Engineer: The target is a Dps family DNA-binding stress response protein from Mycoplasmatota: MEINLNRYFANLNTLFYNVLNYHWNVTGGLFLTLHKLYNEQYDFLFEKIDVLAEIMKSKGEFPVARFDQFKKLSDLETKESKNYKARTTIEELIKQFEFMNELTLEYGKISGDDLALVDYFTEMNQFFNKQLYFLRQFLK

The starting design is a 66-residue minibinder: MSQEEAALAFYEMMKAFMDLMDRLRRRARRSGRRGGERILRLMPRLRKAFDKFADEAMEAINAMEQ

A model of the two together, with the target as the first chain:
């Protein structure tokens, strides 16, 4: 099986915008905490989007940069901008982070001797596990 | 303390705990000694105890009024 880095890249970009949307639009008693959590999440994702693009360029690939290509390649979908209850944003992000983590584990396994990709996916796996832990605690 | 302040403090505590667990695990693995192996075997018990505390703390925070 061959890794599709542009599929992963498109999903990261979609997730980044969904986290931004929830950061802007979350409401309720946990607002300040989730506002901060989501800020930290999209900052990390933005940094890692750039890191993956640079890895792709080093391999002679071009990261997709058009919104219609993000939509075509991404498994995740962007969401409407509107007010969201805290619980809704948490449940949605758990689903999206679980999907990304499954893809991350799959790609980490098949990266083989590609140390740059193994390292990248290992860091992403650690990130997603931490976010899932935080999000699940807030469902109480 | 307000519900929001309690929730934020709890989030900071969870981050600190996860960082401590990561650092302790790395040091235990690098030691290569029986003490390090014993620490690694105990870490799941520590995590489980923290998860139970975290569940109860979050329930208490959610019971606070804004």
């Amino acid at each position: 099986m061959e890794i599709n880095l542009n599929r992963y890249f498109a999903n990261l970009n979609t997730l980044f915008y969904n986290v931004l949307n929830y950061h802007w639009n979350v409401t309720g008693g946990l607002f300040l905490t989730l506002h901060k959590l989501y800020n930290e999440q999209y900052d990390f994702l933005f940094e890692k989007i750039d890191v993956l693009a640079e890895i792709m360029k080093s391999k002679g690939e071009f990261p997709v940069a058009r919104f219609d290509q993000f939509k075509k390649l991404s498994d995740l979908e962007t969401k409407e901008s509107k007010n969201y209850k805290a619980r809704t944003t948490i449940e949605e992000l758990i689903k999206q982070f679980e999907f990304m983590n499954e893809l991350t584990l799959e790609y980490g396994k098949i990266s083989g001797d590609d140390l740059a990709l193994v390292d990248y996916f290992t860091e992403m796996n650690q990130f997603f596990n931490k976010q899932l832990y935080f999000l699940r605690q807030f469902l109480k | 303390m307000s519900q929001e302040e309690a929730a934020l403090a709890f989030y900071e505590m969870m981050k600190a705990f996860m960082d401590l667990m990561d650092r302790l695990r790395r040091r235990a693995r690098r030691s290569g000694r029986r003490g390090g192996e014993r620490i690694l075997r105990l870490m799941p018990r520590l995590r489980k105890a923290f998860d139970k505390f975290a569940d109860e703390a979050m329930e208490a925070i959610n019971a606070m009024e804004q």

Where do they meet?

Analyst: The binder's helix 1 runs from the target's G29 to E40 region across to its K130, Y133, F134, Q137 and F138. Helix 2 also meets Y133 and F138 and reaches the terminal K140. The site offers aromatic and aliphatic surface bordered by charges. All structures and outcomes here are computed predictions, with nothing measured in a lab.

Engineer: Each design builds on the best so far, the reference, and is compared with it. What about E59V in the binder's helix 2, where the glutamate has no stable target contact?

Analyst: Predicted affinity is essentially unchanged, so the reference stays. The valine rests against target K140 and binder D55 gains a hydrogen bond to target Q137, without evident benefit.

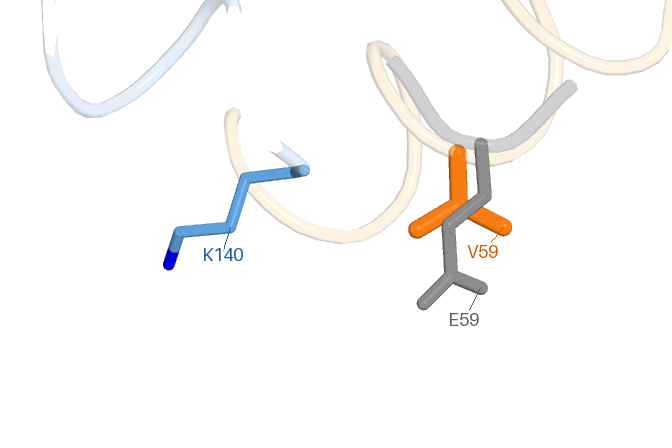
E59V beside target K140, with the old side chain gray, the new one orange and target residues blue. These views use one predicted model apiece and draw its polar contacts as dashes; the description keeps to bonds found in a majority of the models.

Engineer: And Q3K, E4D and M18A in helix 1? Q3 has no lasting contact, E4 lies against target G29 and L32, and M18 against target Y133.

Analyst: This design is predicted to bind more weakly, and its placement is uncertain. Alanine may leave Y133 less covered, but the mutations' effects cannot be separated.

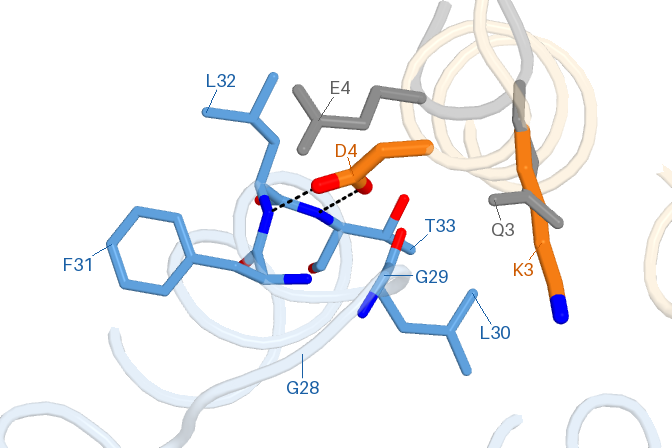
E4D and Q3K near target residues G28 to T33.

Engineer: P44A replaces a helix 2 proline that makes no steady contact with the target.

Analyst: Predicted affinity rises, and this becomes the reference. Alanine makes no steady contact either, so the interface offers no explanation. Proline interrupts helical hydrogen bonding, and replacing it plausibly steadies helix 2.

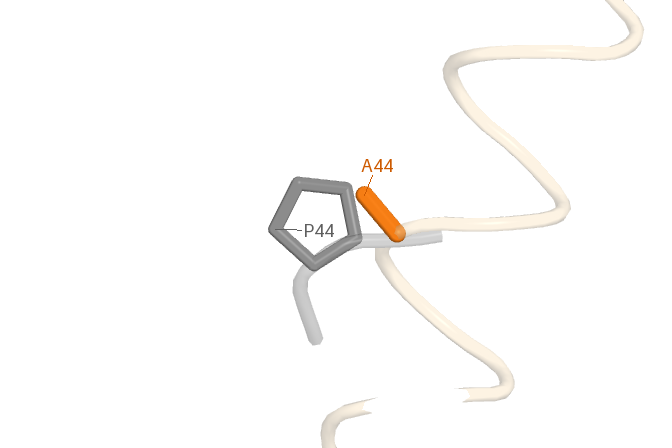
P44A, with no target residue close enough to show.

Engineer: What about Y11R, K15R and F50M? Y11 touches target T33, L37, F134 and F138 and hydrogen-bonds to E40. K15 forms a salt bridge with that same E40 and lies on F134, while F50 meets target Y133.

Analyst: Together they are predicted to weaken binding greatly, with no reliable pose. Putting a charged arginine into the tyrosine's largely nonpolar surroundings is one possible cause.

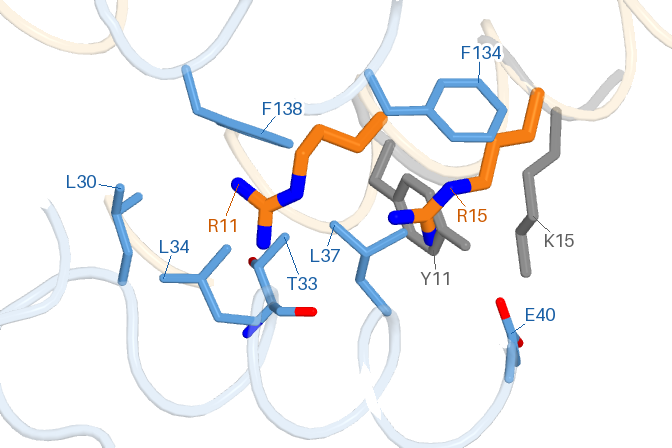
Y11R and K15R laid onto the reference pose, near target T33, L37, E40, F134 and F138.

Engineer: Take E4I, E12R and M18E. E4 touches target G29 and L32, E12 pairs with target K36, and M18 now rests on target K130, Y133 and F134.

Analyst: Predicted affinity falls steeply, and the binder cannot be placed with confidence. Arginine might repel K36, and glutamate may suit the aromatic patch poorly, though neither is tested alone.

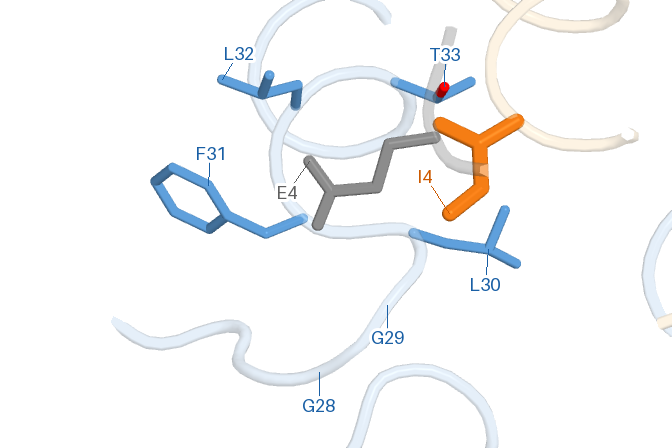
E4I beside target residues G28 to T33.

Engineer: How do M18I, D22Y and D51W fare? M18 covers that same patch, D22 forms a salt bridge with target K130, and D51 in helix 2 hydrogen-bonds to target Y133.

Analyst: The design is predicted to bind far more weakly, its pose unresolved. Two polar partners give way to bulky rings, and flexible methionine to a branched residue; any of these could contribute.

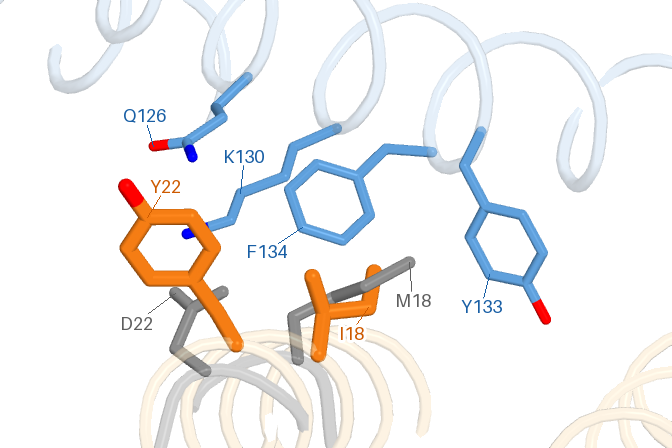
M18I and D22Y laid onto the reference pose, with target Q126, K130, Y133 and F134.

Engineer: And E4R, L8M and D22M? E4 meets target G29 and L32, L8 has a backbone hydrogen bond to target T33, and D22 pairs with target K130.

Analyst: Predicted affinity falls a long way, and no dependable pose emerges. The charge reversal at position 4 or the loss of the acid facing K130 could be responsible.

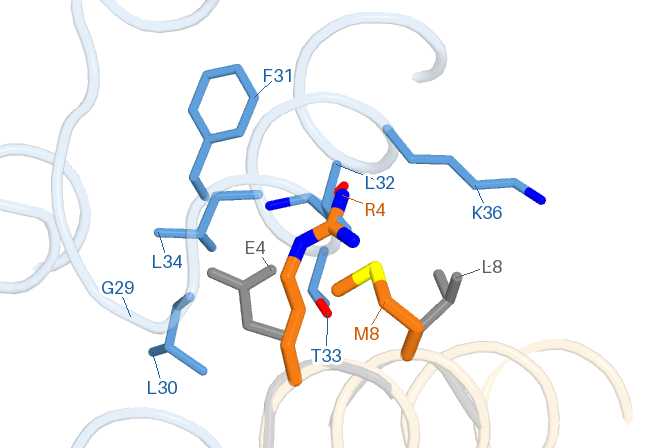
E4R and L8M laid onto the reference pose, near target G29 to L34 and K36.

Engineer: F10V changes a helix 1 phenylalanine that leans on target Q137.

Analyst: It is predicted to weaken binding. Valine keeps no stable target contact, although binder D51 now also presses against target Y133. The shorter side chain probably cannot reach Q137, and valine is also less suited to helices.

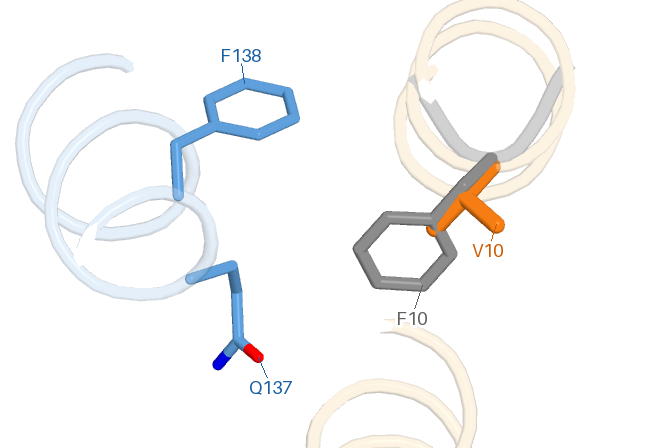
F10V with target Q137 and F138.

Engineer: What does Y11I do alone? The tyrosine sits among target T33, L37, F134 and F138, hydrogen-bonded to E40.

Analyst: Predicted affinity falls sharply, leaving no trustworthy pose. Hydrophobicity alone seems insufficient here. Isoleucine lacks both the ring that spans the two target segments and the hydroxyl that can reach E40.

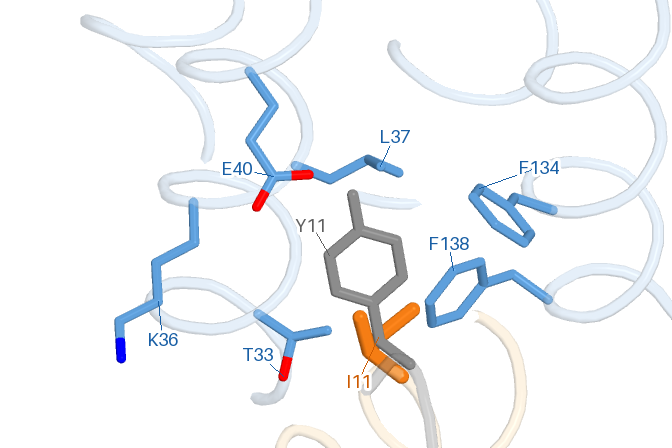
Y11I among target T33, K36, L37, E40, F134 and F138.

Engineer: And F50L, where the helix 2 ring rests against target Y133?

Analyst: That design is predicted to bind more weakly. Leucine only grazes Y133. Binder M14 also loses target Q137 and F138, and binder K15 loses F134, suggesting that the ring helps position helix 1 as well.

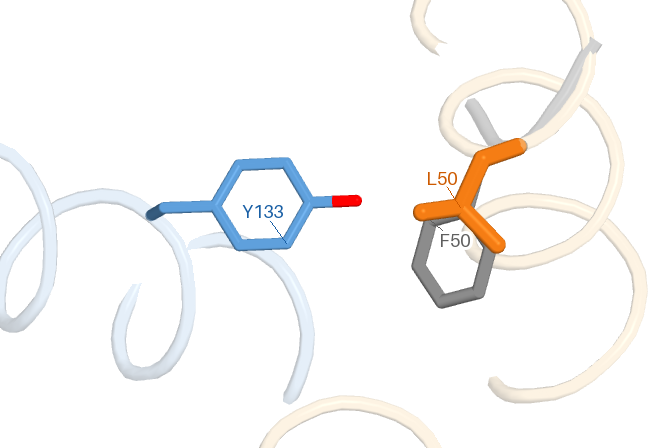
F50L beside target Y133.

Engineer: K15F replaces the lysine that pairs with target E40 and touches F134, close to the target's similarly charged K36.

Analyst: It is predicted to weaken binding severely, and the pose is uncertain. The salt bridge probably outweighs any repulsion from K36, and lysine's hydrocarbon stem already provides contact with F134.

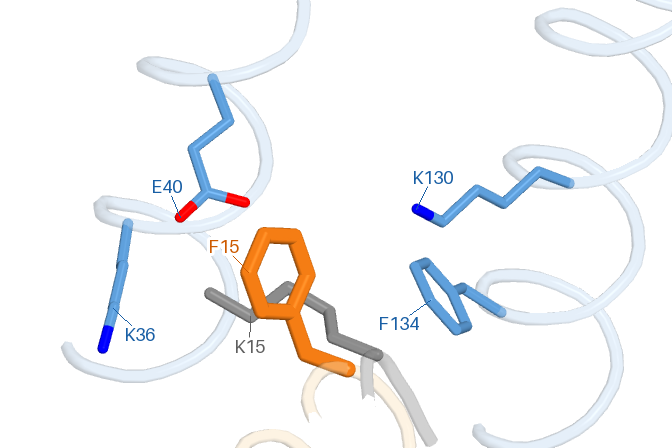
K15F with target K36, E40, K130 and F134.

Engineer: What about L8M by itself? The leucine's contact is a backbone hydrogen bond to target T33.

Analyst: This design is predicted to bind more tightly and becomes the reference, keeping P44A. Methionine retains the bond and settles against target L32, T33 and K36, while binder A7 gains contact with T33. An unbranched, flexible chain seems to fit this surface better. The earlier loss with E4R and D22M therefore probably owes more to those companions.

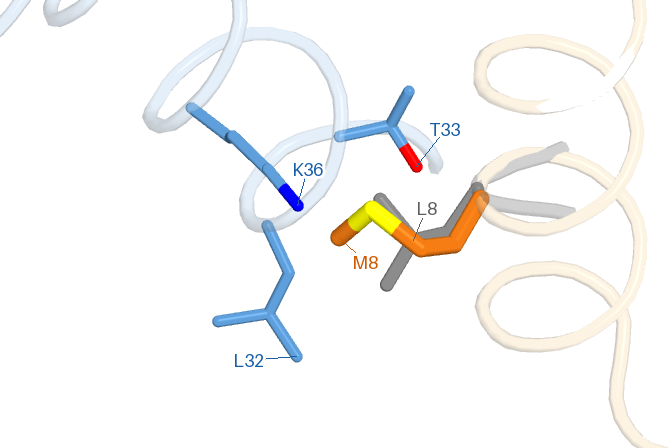
L8M with target L32, T33 and K36.

Engineer: And E4D alone? In this reference, E4 touches target L30 and L32 and hydrogen-bonds to the backbone of L30, F31 and L32.

Analyst: Predicted affinity holds about level, so E4 stays. Aspartate bonds to the backbone of target F31, L32 and T33, makes further hydrogen bonds with T33, and touches G29, L30 and L32. Binder Y11 stops pressing on target T33 and E40, which may offset the new bonds.

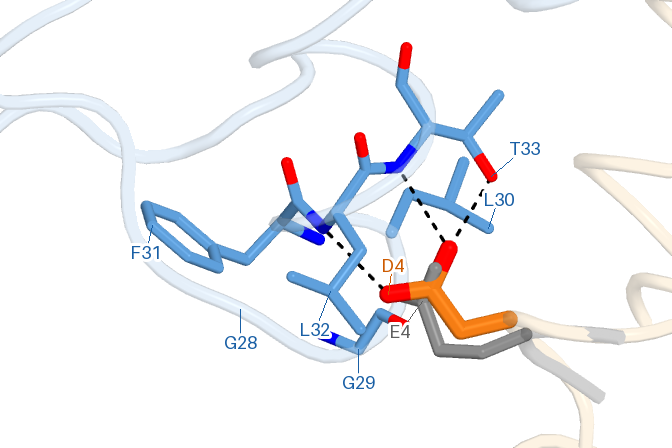
E4D beside target residues G28 to T33.

Engineer: Q3R changes a glutamine near the start of helix 1 that just brushes target G29.

Analyst: Predicted affinity falls. Arginine only skims target L30, and binder A7 loses its contact with target T33. The larger, charged residue may unsettle this end of the helix.

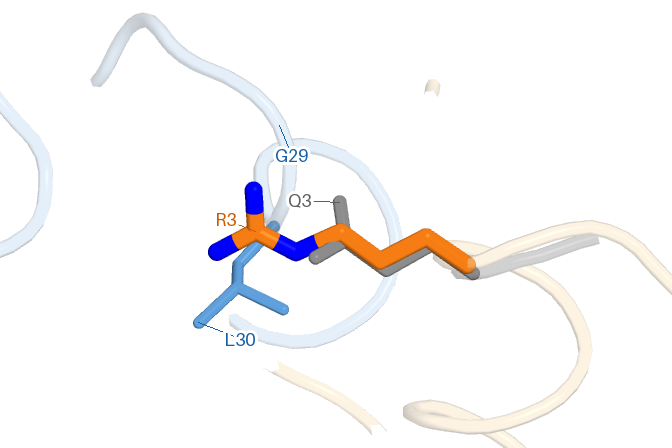
Q3R near target G29 and L30.

Engineer: Consider E4G, K15D and D55I. E4 bonds to the target backbone from L30 to L32, K15 pairs with target E40, and D55 in helix 2 pairs with target K140.

Analyst: The combination is predicted to bind much more weakly, without a credible pose. Each mutation removes a polar partner, and aspartate at 15 would face the acidic E40, so several causes are plausible.

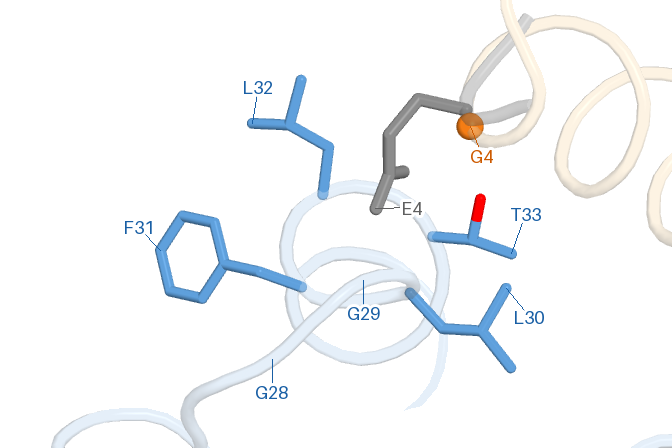
E4G laid onto the reference pose, beside target G28 to T33.

Engineer: What about E4D with A9I and E56K? E4 holds that same stretch of backbone, while A9 in helix 1 and E56 in helix 2 have no steady target contact.

Analyst: They are predicted to strengthen binding, and all three enter the reference. D4 again bonds to target F31, L32 and T33, and binder Y11 loses contact with T33. Neither I9 nor K56 engages the target steadily. Since E4D alone is neutral, the contacts do not explain the gain; an effect on the binder's own fold is possible.

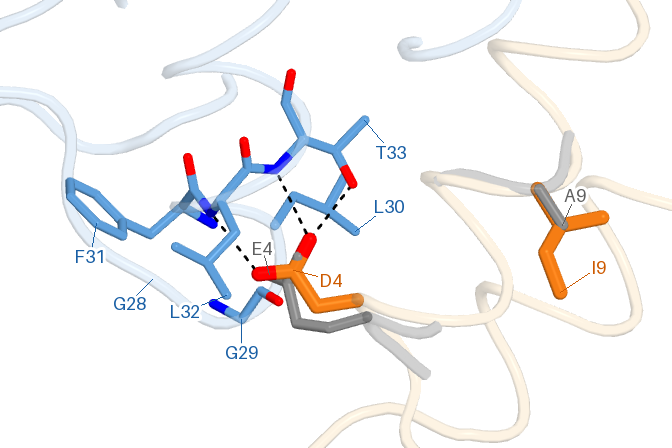
E4D and A9I, with target residues G28 to T33.

Engineer: R47M replaces a helix 2 arginine lying against target Y133.

Analyst: Predicted binding is about the same, and the reference keeps arginine. Methionine hardly reaches Y133, which suggests that this contact contributes little.

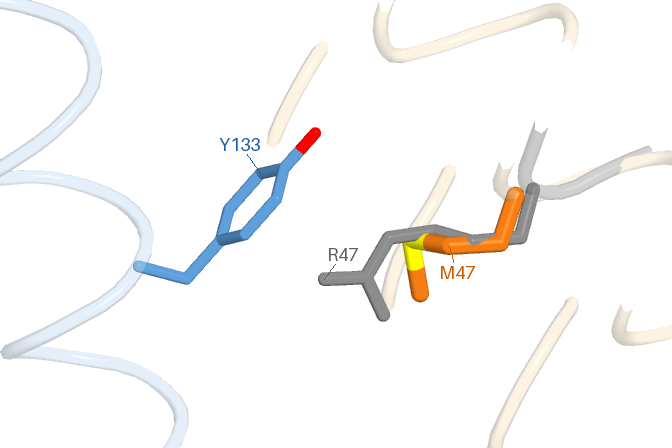
R47M beside target Y133.

Engineer: And F10Q, M14Y and D22Q? F10 touches target Q137, M14 nestles among target Y133, F134, Q137 and F138, and D22 pairs with target K130.

Analyst: Predicted affinity falls heavily, and the binder's position is unclear. Tyrosine may crowd the methionine's niche, while the glutamines give up a ring and a charge. No single mutation can be blamed.

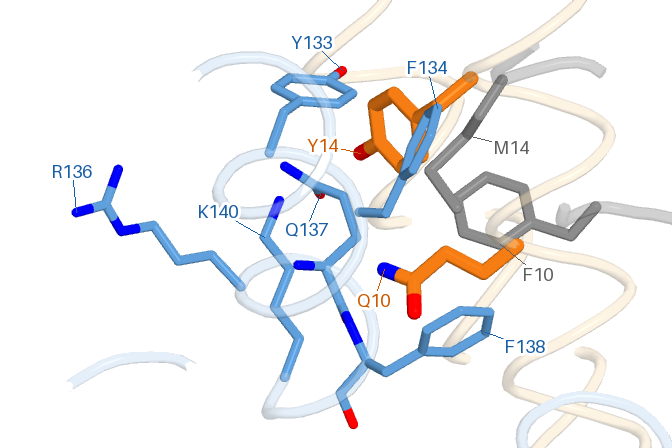
M14Y and F10Q laid onto the reference pose, near target Y133, F134, Q137 and F138.

Engineer: Which design is best overall?

Analyst: The one carrying E4D, L8M, A9I, P44A and E56K. It is predicted to bind far more tightly than the start, with a confidently modelled interface: MSQDEAAMIFYEMMKAFMDLMDRLRRRARRSGRRGGERILRLMARLRKAFDKFADKAMEAINAMEQ

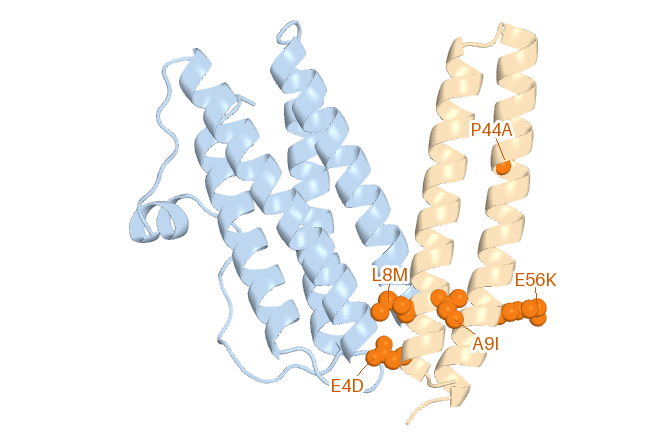
The final complex, with the target pale blue, the binder pale orange and side chains that differ from the start as orange spheres.

Engineer: What does this target want from a binder?

Analyst: The predictions favor nonpolar contact along helix 1, flanked by matching polar groups. Single mutations support tyrosine at 11 and lysine at 15, both meeting target E40 and F134. They also support methionine at 8 against target L32, T33 and K36, and phenylalanines at 10 and 50 against target Q137 and Y133 respectively. Either acid serves at 4, bonding to the target backbone, and alanine is preferred to proline at 44.

The best design also keeps methionines at 14 and 18 on the aromatic patch, and aspartates at 22, 51 and 55 facing target K130, Y133 and K140. Those positions change only in combinations, so their individual importance is less certain. Positions 47 and 59 tolerate the substitutions tried. The predictions argue against shrinking the interface rings, placing arginine at 3, or taking away the lysine that pairs with target E40.